A tryptophan on one of the target's helices offers a binder a broad aromatic face, with a tyrosine on the neighboring loop and charged residues around the edges. The target is an NlpC/P60 domain-containing protein from metagenomes, and its partner is a 75-residue helical minibinder. Every structure and binding outcome here comes from computation, not experiment.

Target sequence: MGNEDLRFTAIEIAWKTYGLPYIWGGDDAVQGFDCSGLVVEVLKSVGLLPDGDWTAAGLWTRFESKQVFQAKPGCLVFWETSAGYVRHVEICIGDGLSIGASGGGRNVKSRADAIAHNAFVKIRPIGGRGHVKGYLDPFKEV

Starting binder: QIYELEEFFKMIFEENPDIYEEYKIIVKAIEKYRRKAEPGNDKRPVRMLKILQERLEFLVQRIKQALEKLKKKKQ

Here is the predicted structure of the unmutated complex.
Amino acid sequence: MGNEDLRFTAIEIAWKTYGLPYIWGGDDAVQGFDCSGLVVEVLKSVGLLPDGDWTAAGLWTRFESKQVFQAKPGCLVFWETSAGYVRHVEICIGDGLSIGASGGGRNVKSRADAIAHNAFVKIRPIGGRGHVKGYLDPFKEV
Amino acid sequence: QIYELEEFFKMIFEENPDIYEEYKIIVKAIEKYRRKAEPGNDKRPVRMLKILQERLEFLVQRIKQALEKLKKKKQ
């Protein structure tokens, strides 16, 4: 079973999450709002991330040796603050697009809350959303 | 009618531009994977097409909810 088969499987899993509510109160969301929960779920599902408490910054550290310079499907795209700290992570799905969770917060504890706060898994262009820190490819052979 | 459909989309776009952009993205993805599935030798584009069709059905439900929200704002 090759890494490219796992890459395609990860993209399928990510697409299956489109439009689902991102509910605060799950394990990843209980510690504070962090967009990494979707990415963590996908990567664990394909065996590329062990169990653990992962943040967006933790994912950067885990995969920083696998940096790439293009938005290849399956890559993780990271955005940064003006100070260079990781602030957001999503999964690239090709064609300059990424899938990620946003709109959540402490007050999103139900489907009704998610609807009220627009806290859903979304698909958006990568461009025009702040400063991209870089791209890391979990499926890249080192 | 065509004019009624165009007015419908204009209303949705003006009040819910993120939904309209997502609709365009999904339709384009369906078109892409339909073409990739045509040779019939690779099951992965076929699986993706089924996933995308399910996601489009979900998006249609979000459009319906957005329309109900617009109706409440007019009252």

The binder's second and third helices lie across the target's Trp15 and Tyr18. Ile26, Ala29, Met48, Ile51 and Leu52 surround the tryptophan, while Glu22 and Arg55 hydrogen-bond to the tyrosine. Mutations are always in the binder, and each mutant is compared with the parent sequence, the best design up to that point.

After Lys32 to Leu, Arg44 to Tyr, Arg55 to Lys and Arg62 to Glu, the binder is predicted to show a large loss in affinity. It has no dependable placement on the target. Lys32 and Arg44 formed salt bridges with the target's Asp95 and Asp5, which uncharged replacements cannot keep, though the four mutations cannot be judged separately.

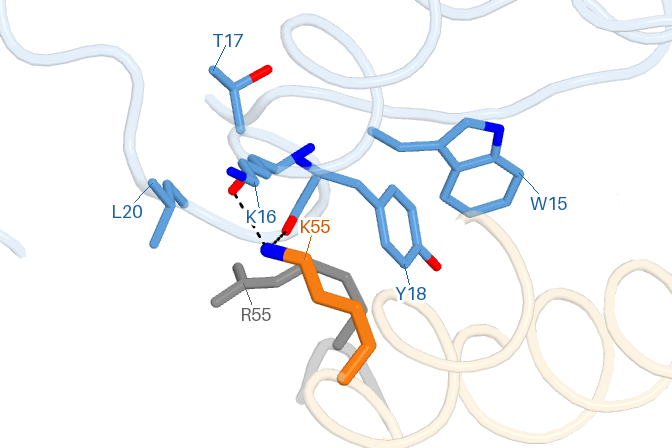
Arg55 to Lys near the target's Trp15, Lys16 and Tyr18, with the old side chain gray, the new one orange and target residues blue. Here and below, any dashes link polar atoms that lie close in one sampled model; only those that persist from model to model count as bonds in the text.

After Leu52 to Asn, the binder is expected to bind far more loosely. Leucine packed against the target's Trp15, and the mutant settles into no clear position. In this parent sequence, a smaller, polar side chain may weaken the hydrophobic cluster around the ring.

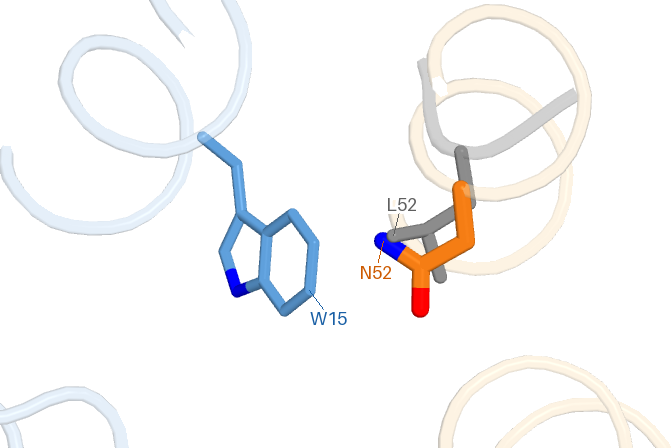
Leu52 to Asn beside the target's Trp15.

With Glu22 to Met, Arg44 to Leu, Pro45 to Val and Arg62 to His, the binder is predicted to bind much more loosely. Its placement is again uncertain. Methionine cannot reproduce Glu22's hydrogen bond to the target's Tyr18, nor leucine Arg44's salt bridge to Asp5. Pro45 and Arg62 only grazed the target.

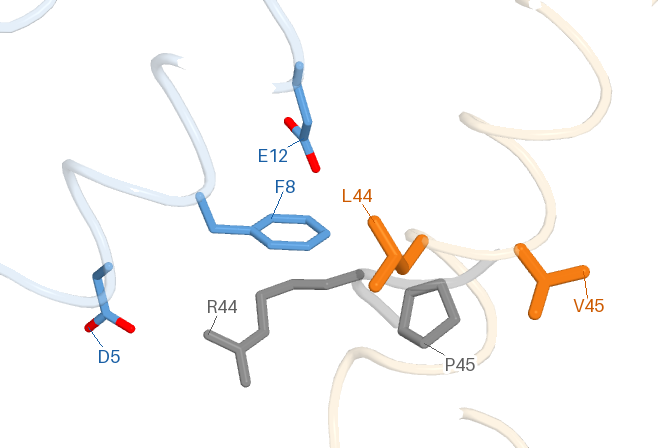
Arg44 to Leu and Pro45 to Val, overlaid on the parent's pose near the target's Asp5, Phe8 and Glu12.

For Asp18 to Glu, the model expects binding to hold. Aspartate hydrogen-bonded to the target's Asn118, whereas the longer glutamate finds no lasting partner, so that bond appears dispensable. The starting sequence remains the parent.

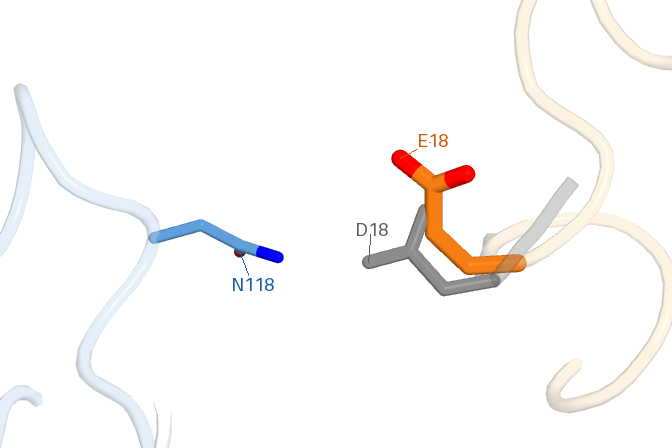
Asp18 to Glu beside the target's Asn118.

After Phe58 to Val, predicted affinity is on a par with the parent's. Both side chains pack against the target's Gly19, suggesting that this contact needs no aromatic ring. The mutation is not kept.

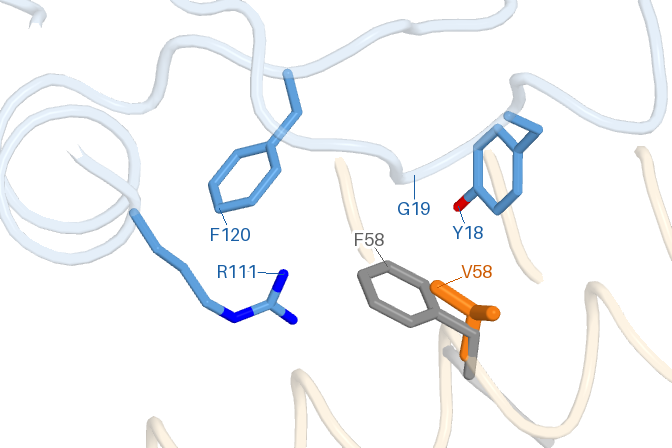
Phe58 to Val near the target's Tyr18, Gly19, Arg111 and Phe120.

After Asp18 to Glu, Ile19 to Leu, Gln65 to Glu and Lys71 to Arg, the binder is expected to bind tighter. Glu18 now hydrogen-bonds to the target's Asn118 and forms a salt bridge with its Lys122. Glu65 pairs with the target's Arg111, where glutamine had no steady contact, and Arg62 comes to rest on the target's Phe120. Positions 19 and 71 stay out of contact. The new charge pairs plausibly help, although Glu18 alone brought no gain. This mutant becomes the parent sequence.

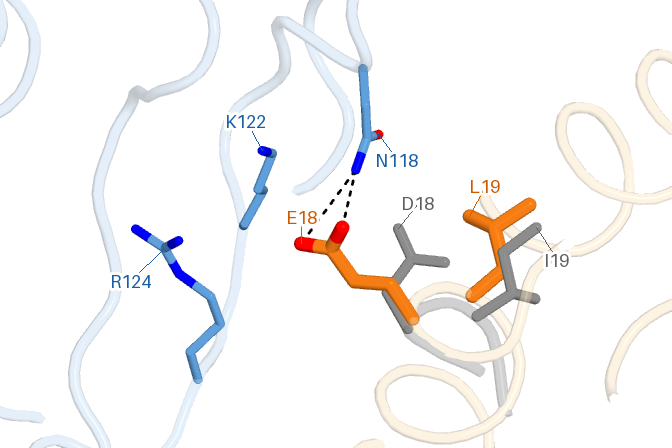
Asp18 to Glu and Ile19 to Leu near the target's Asn118, Lys122 and Arg124.

With Arg55 to Ala, the binder is predicted to bind more tightly. Arginine packed on the target's Trp15, Lys16 and Tyr18 and hydrogen-bonded to the backbone of the latter two. Alanine keeps only the aromatic contacts, while Glu22 gains a hydrogen bond to the backbone of the target's Ile123. A small side chain may let the helices seat better, outweighing the lost bonds. Ala55 is carried forward.

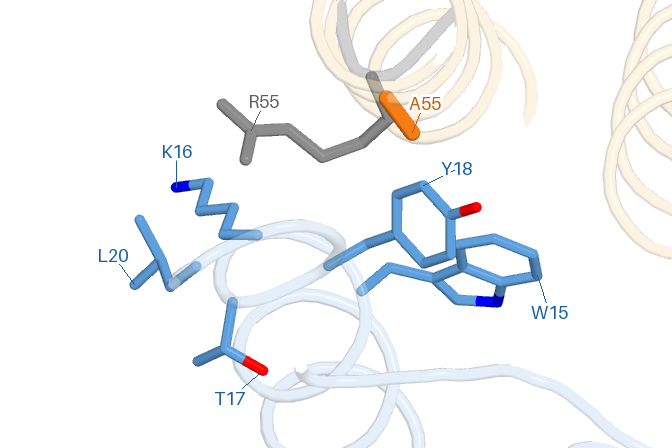
Arg55 to Ala near the target's Trp15, Lys16 and Tyr18.

For Glu18 to Tyr, Ile26 to Tyr, Phe58 to Trp and Arg62 to Lys, the model expects binding to fall sharply. No reliable complex emerges. Ile26 sat against the target's Trp15 and Tyr18, where a tyrosine may not fit, and Arg62 contacted its Asn118 and Phe120. Crowding by three large rings is a possible cause.

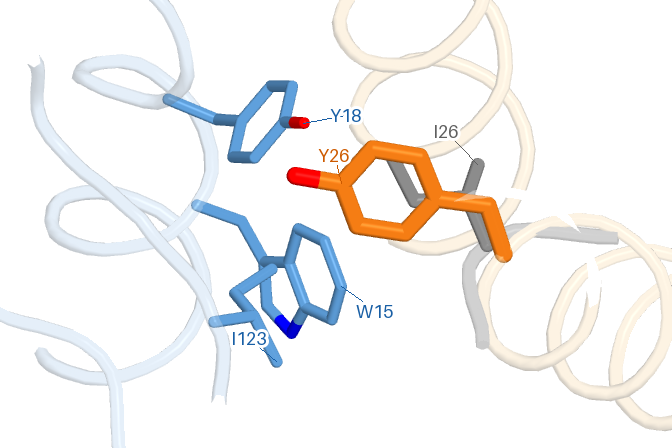
Ile26 to Tyr, overlaid on the parent's pose near the target's Trp15, Tyr18 and Ile123.

After Arg34 to Lys, predicted affinity matches the parent's. Neither side chain steadily touches the target, and the charge is conserved. Arg34 stays.

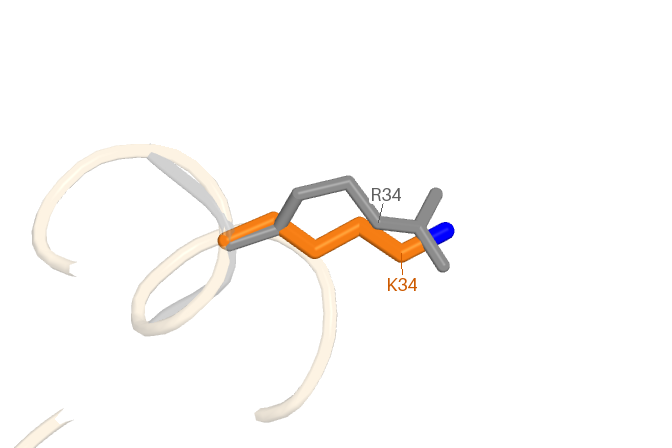
Arg34 to Lys, with no target residue close enough to draw.

After Phe58 to Val in the current parent sequence, the binder is expected to bind tighter. Phenylalanine now only brushed the target's Tyr18, Gly19 and Leu20, whereas valine packs on Tyr18 and Gly19. The gain comes even though Arg62 moves near the target's like-charged Arg111. This mutation was neutral earlier, so its value seems to depend on the intervening changes, perhaps the neighboring Ala55. Val58 is kept.

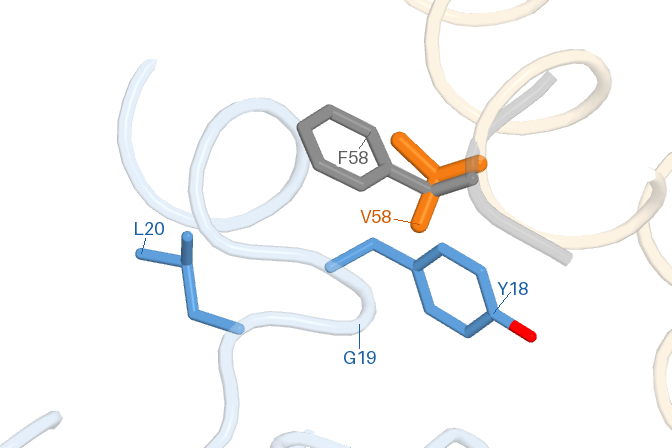
Phe58 to Val near the target's Tyr18, Gly19 and Leu20.

With Ala29 to Leu, the binder is predicted to bind much like its parent. Leucine reaches the target's Trp15, which alanine no longer steadily touched. Glu18 regains its salt bridge to the target's Lys122, and Arg62 moves away from its Arg111. The contacts do not explain the lack of a gain, and Ala29 stays.

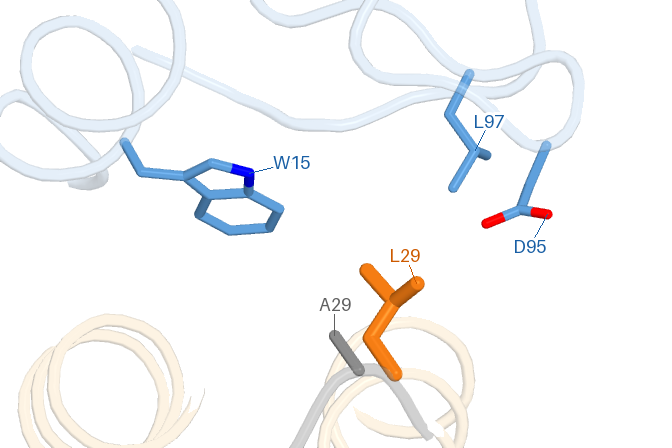
Ala29 to Leu near the target's Trp15, Asp95 and Leu97.

For Ile25 to Thr, Arg44 to Trp, Ala55 to Gln and Glu65 to Val, the model expects binding to fall steeply. The binder cannot be placed with confidence. Threonine offers less hydrophobic surface to the target's Leu97 and Ile123, tryptophan adds bulk by its Phe8, glutamine lengthens position 55 again, and valine cannot form the salt bridge to its Arg111. Any of these could contribute.

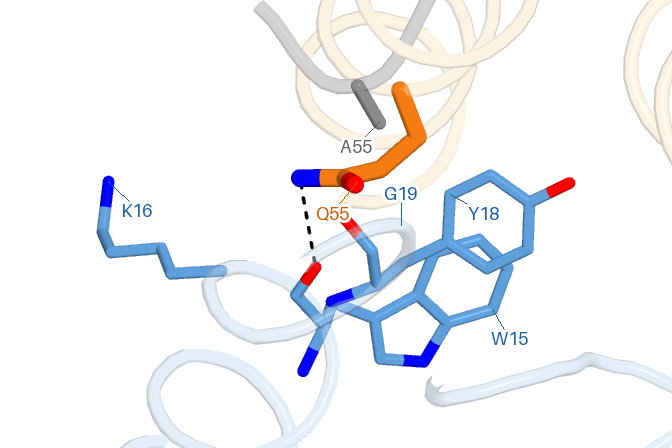
Ala55 to Gln near the target's Trp15, Lys16, Tyr18 and Gly19.

After Ile26 to Met, the binder shows a predicted loss in affinity. Methionine still packs on the target's Trp15 and Tyr18, but Ala55 loses touch with Trp15. The branched, stiffer isoleucine may fit these rings better and keep both helices seated, so it stays.

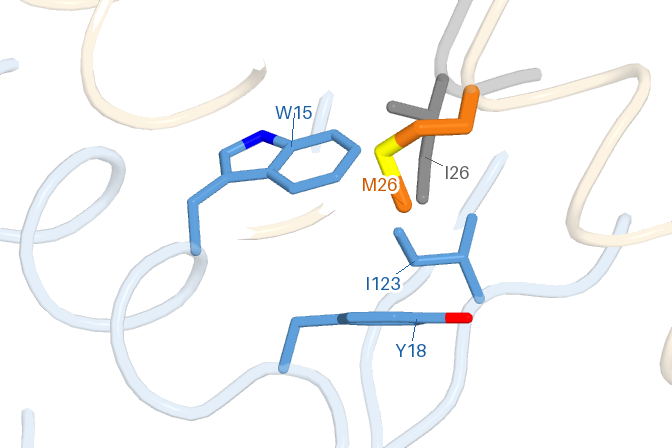
Ile26 to Met near the target's Trp15, Tyr18 and Ile123.

After Arg47 to Gln, Ala55 to Met, Val58 to Leu and Arg62 to Met, the binder is expected to bind far more loosely. Its position on the target is unresolved. Glutamine cannot keep Arg47's salt bridge with the target's Glu12, and positions 55 and 58 both grow beside its Tyr18. Lost charge pairing and crowding are both plausible.

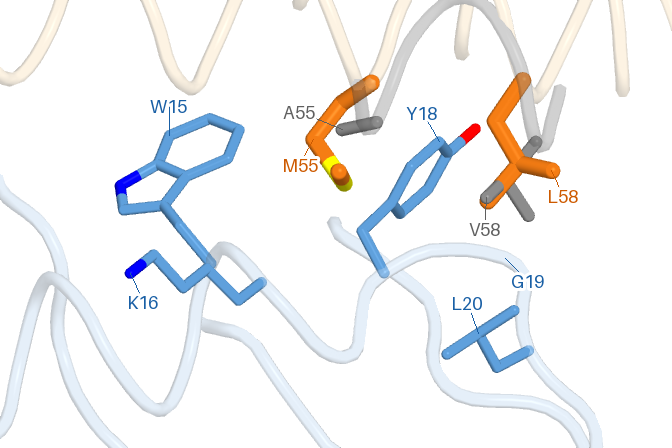
Ala55 to Met and Val58 to Leu near the target's Trp15, Tyr18 and Gly19.

With Lys32 to Arg, the binder is predicted to bind just as its parent does. Either residue forms the salt bridge with the target's Asp95, suggesting that charge matters more than shape here. Lys32 is retained.

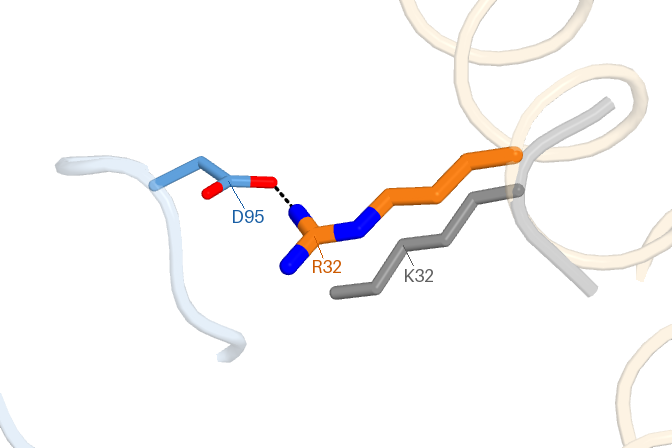
Lys32 to Arg beside the target's Asp95.

For Ile26 to Val, Leu52 to Met, Val58 to Ser and Glu65 to Leu, the model expects binding to fall. Met52 still packs on the target's Trp15, but the shorter Val26 reaches only its Tyr18. Ser58 scarcely meets the target's Tyr18 and Gly19, and Leu65 loses its Arg111 and Ile115. Ile25 shifts from the target's Ile123 to Pro125. These losses probably outweigh small gains, such as Ala29 touching Trp15, and the parent stands.

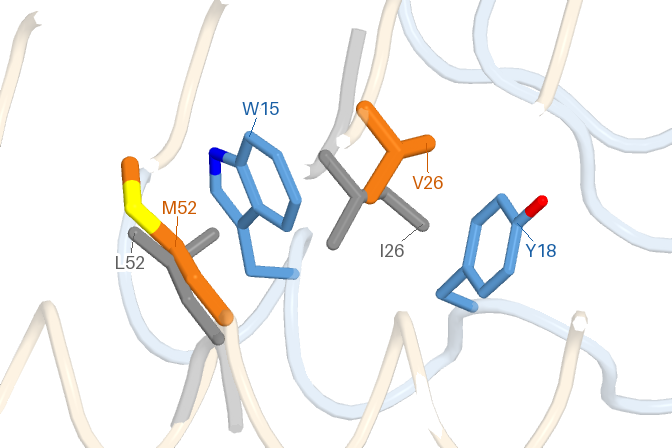
Ile26 to Val and Leu52 to Met near the target's Trp15 and Tyr18.

After Ile12 to Val, Glu21 to Gln, Leu52 to Asn and Gln61 to Lys, the binder shows a predicted gain in affinity. Gln21 newly packs on the target's Pro125, and Lys61 lies against its Arg111 despite their like charges. Val12 makes no steady contact, while Ala29 returns to the target's Trp15. Asn52, so damaging in the starting binder, packs on Trp15 as leucine did. The improved interface may now tolerate it, but no single mutation can take the credit. All four are kept.

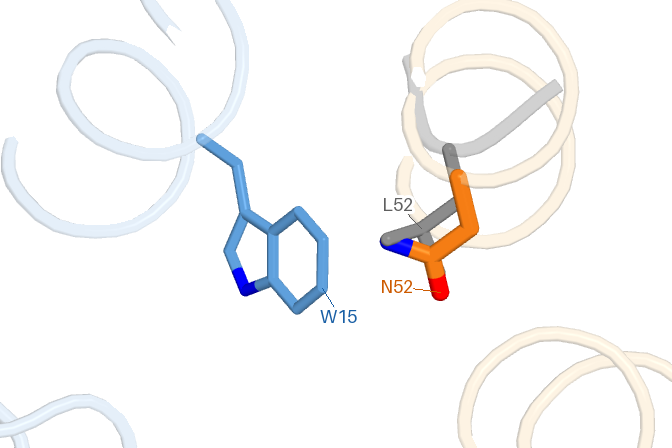
Leu52 to Asn beside the target's Trp15.

This mutant is the best design overall, with a confidently modelled interface and far stronger predicted binding than the start. It carries Val12, Glu18, Leu19, Gln21, Asn52, Ala55, Val58, Lys61, Glu65 and Arg71.

Final binder: QIYELEEFFKMVFEENPELYQEYKIIVKAIEKYRRKAEPGNDKRPVRMLKINQEALEVLVKRIKEALEKLRKKKQ

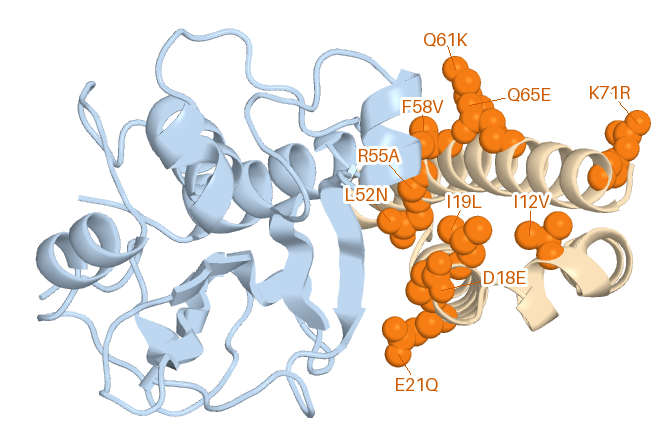
The final complex, with the target pale blue, the binder pale orange and side chains that differ from the start as orange spheres.

The predictions favor a close, mostly hydrophobic fit around the target's Trp15 and Tyr18. Binder position 26 does best with isoleucine, 55 with alanine and 58, in the improved background, with valine. Met48 and Ile51 also cover the tryptophan, Ile25 rests on the target's Leu97 and Ile123, and Glu22 hydrogen-bonds to its Tyr18 and the backbone of Ile123.

Around that core, they favor complementary charges: lysine or arginine at 32 for the target's Asp95, arginines at 44 and 47 for its Asp5 and Glu12, and glutamate at 65 for its Arg111. These charges were removed only alongside other mutations, so their individual worth is uncertain.

The predictions argue against methionine at 26, and against combinations that add bulk at 26, 55 or 58 or strip away the salt bridges. Asparagine at 52 is risky, harmful alone in the starting binder yet tolerated later, so a mutation here needs judging in the sequence that will carry it.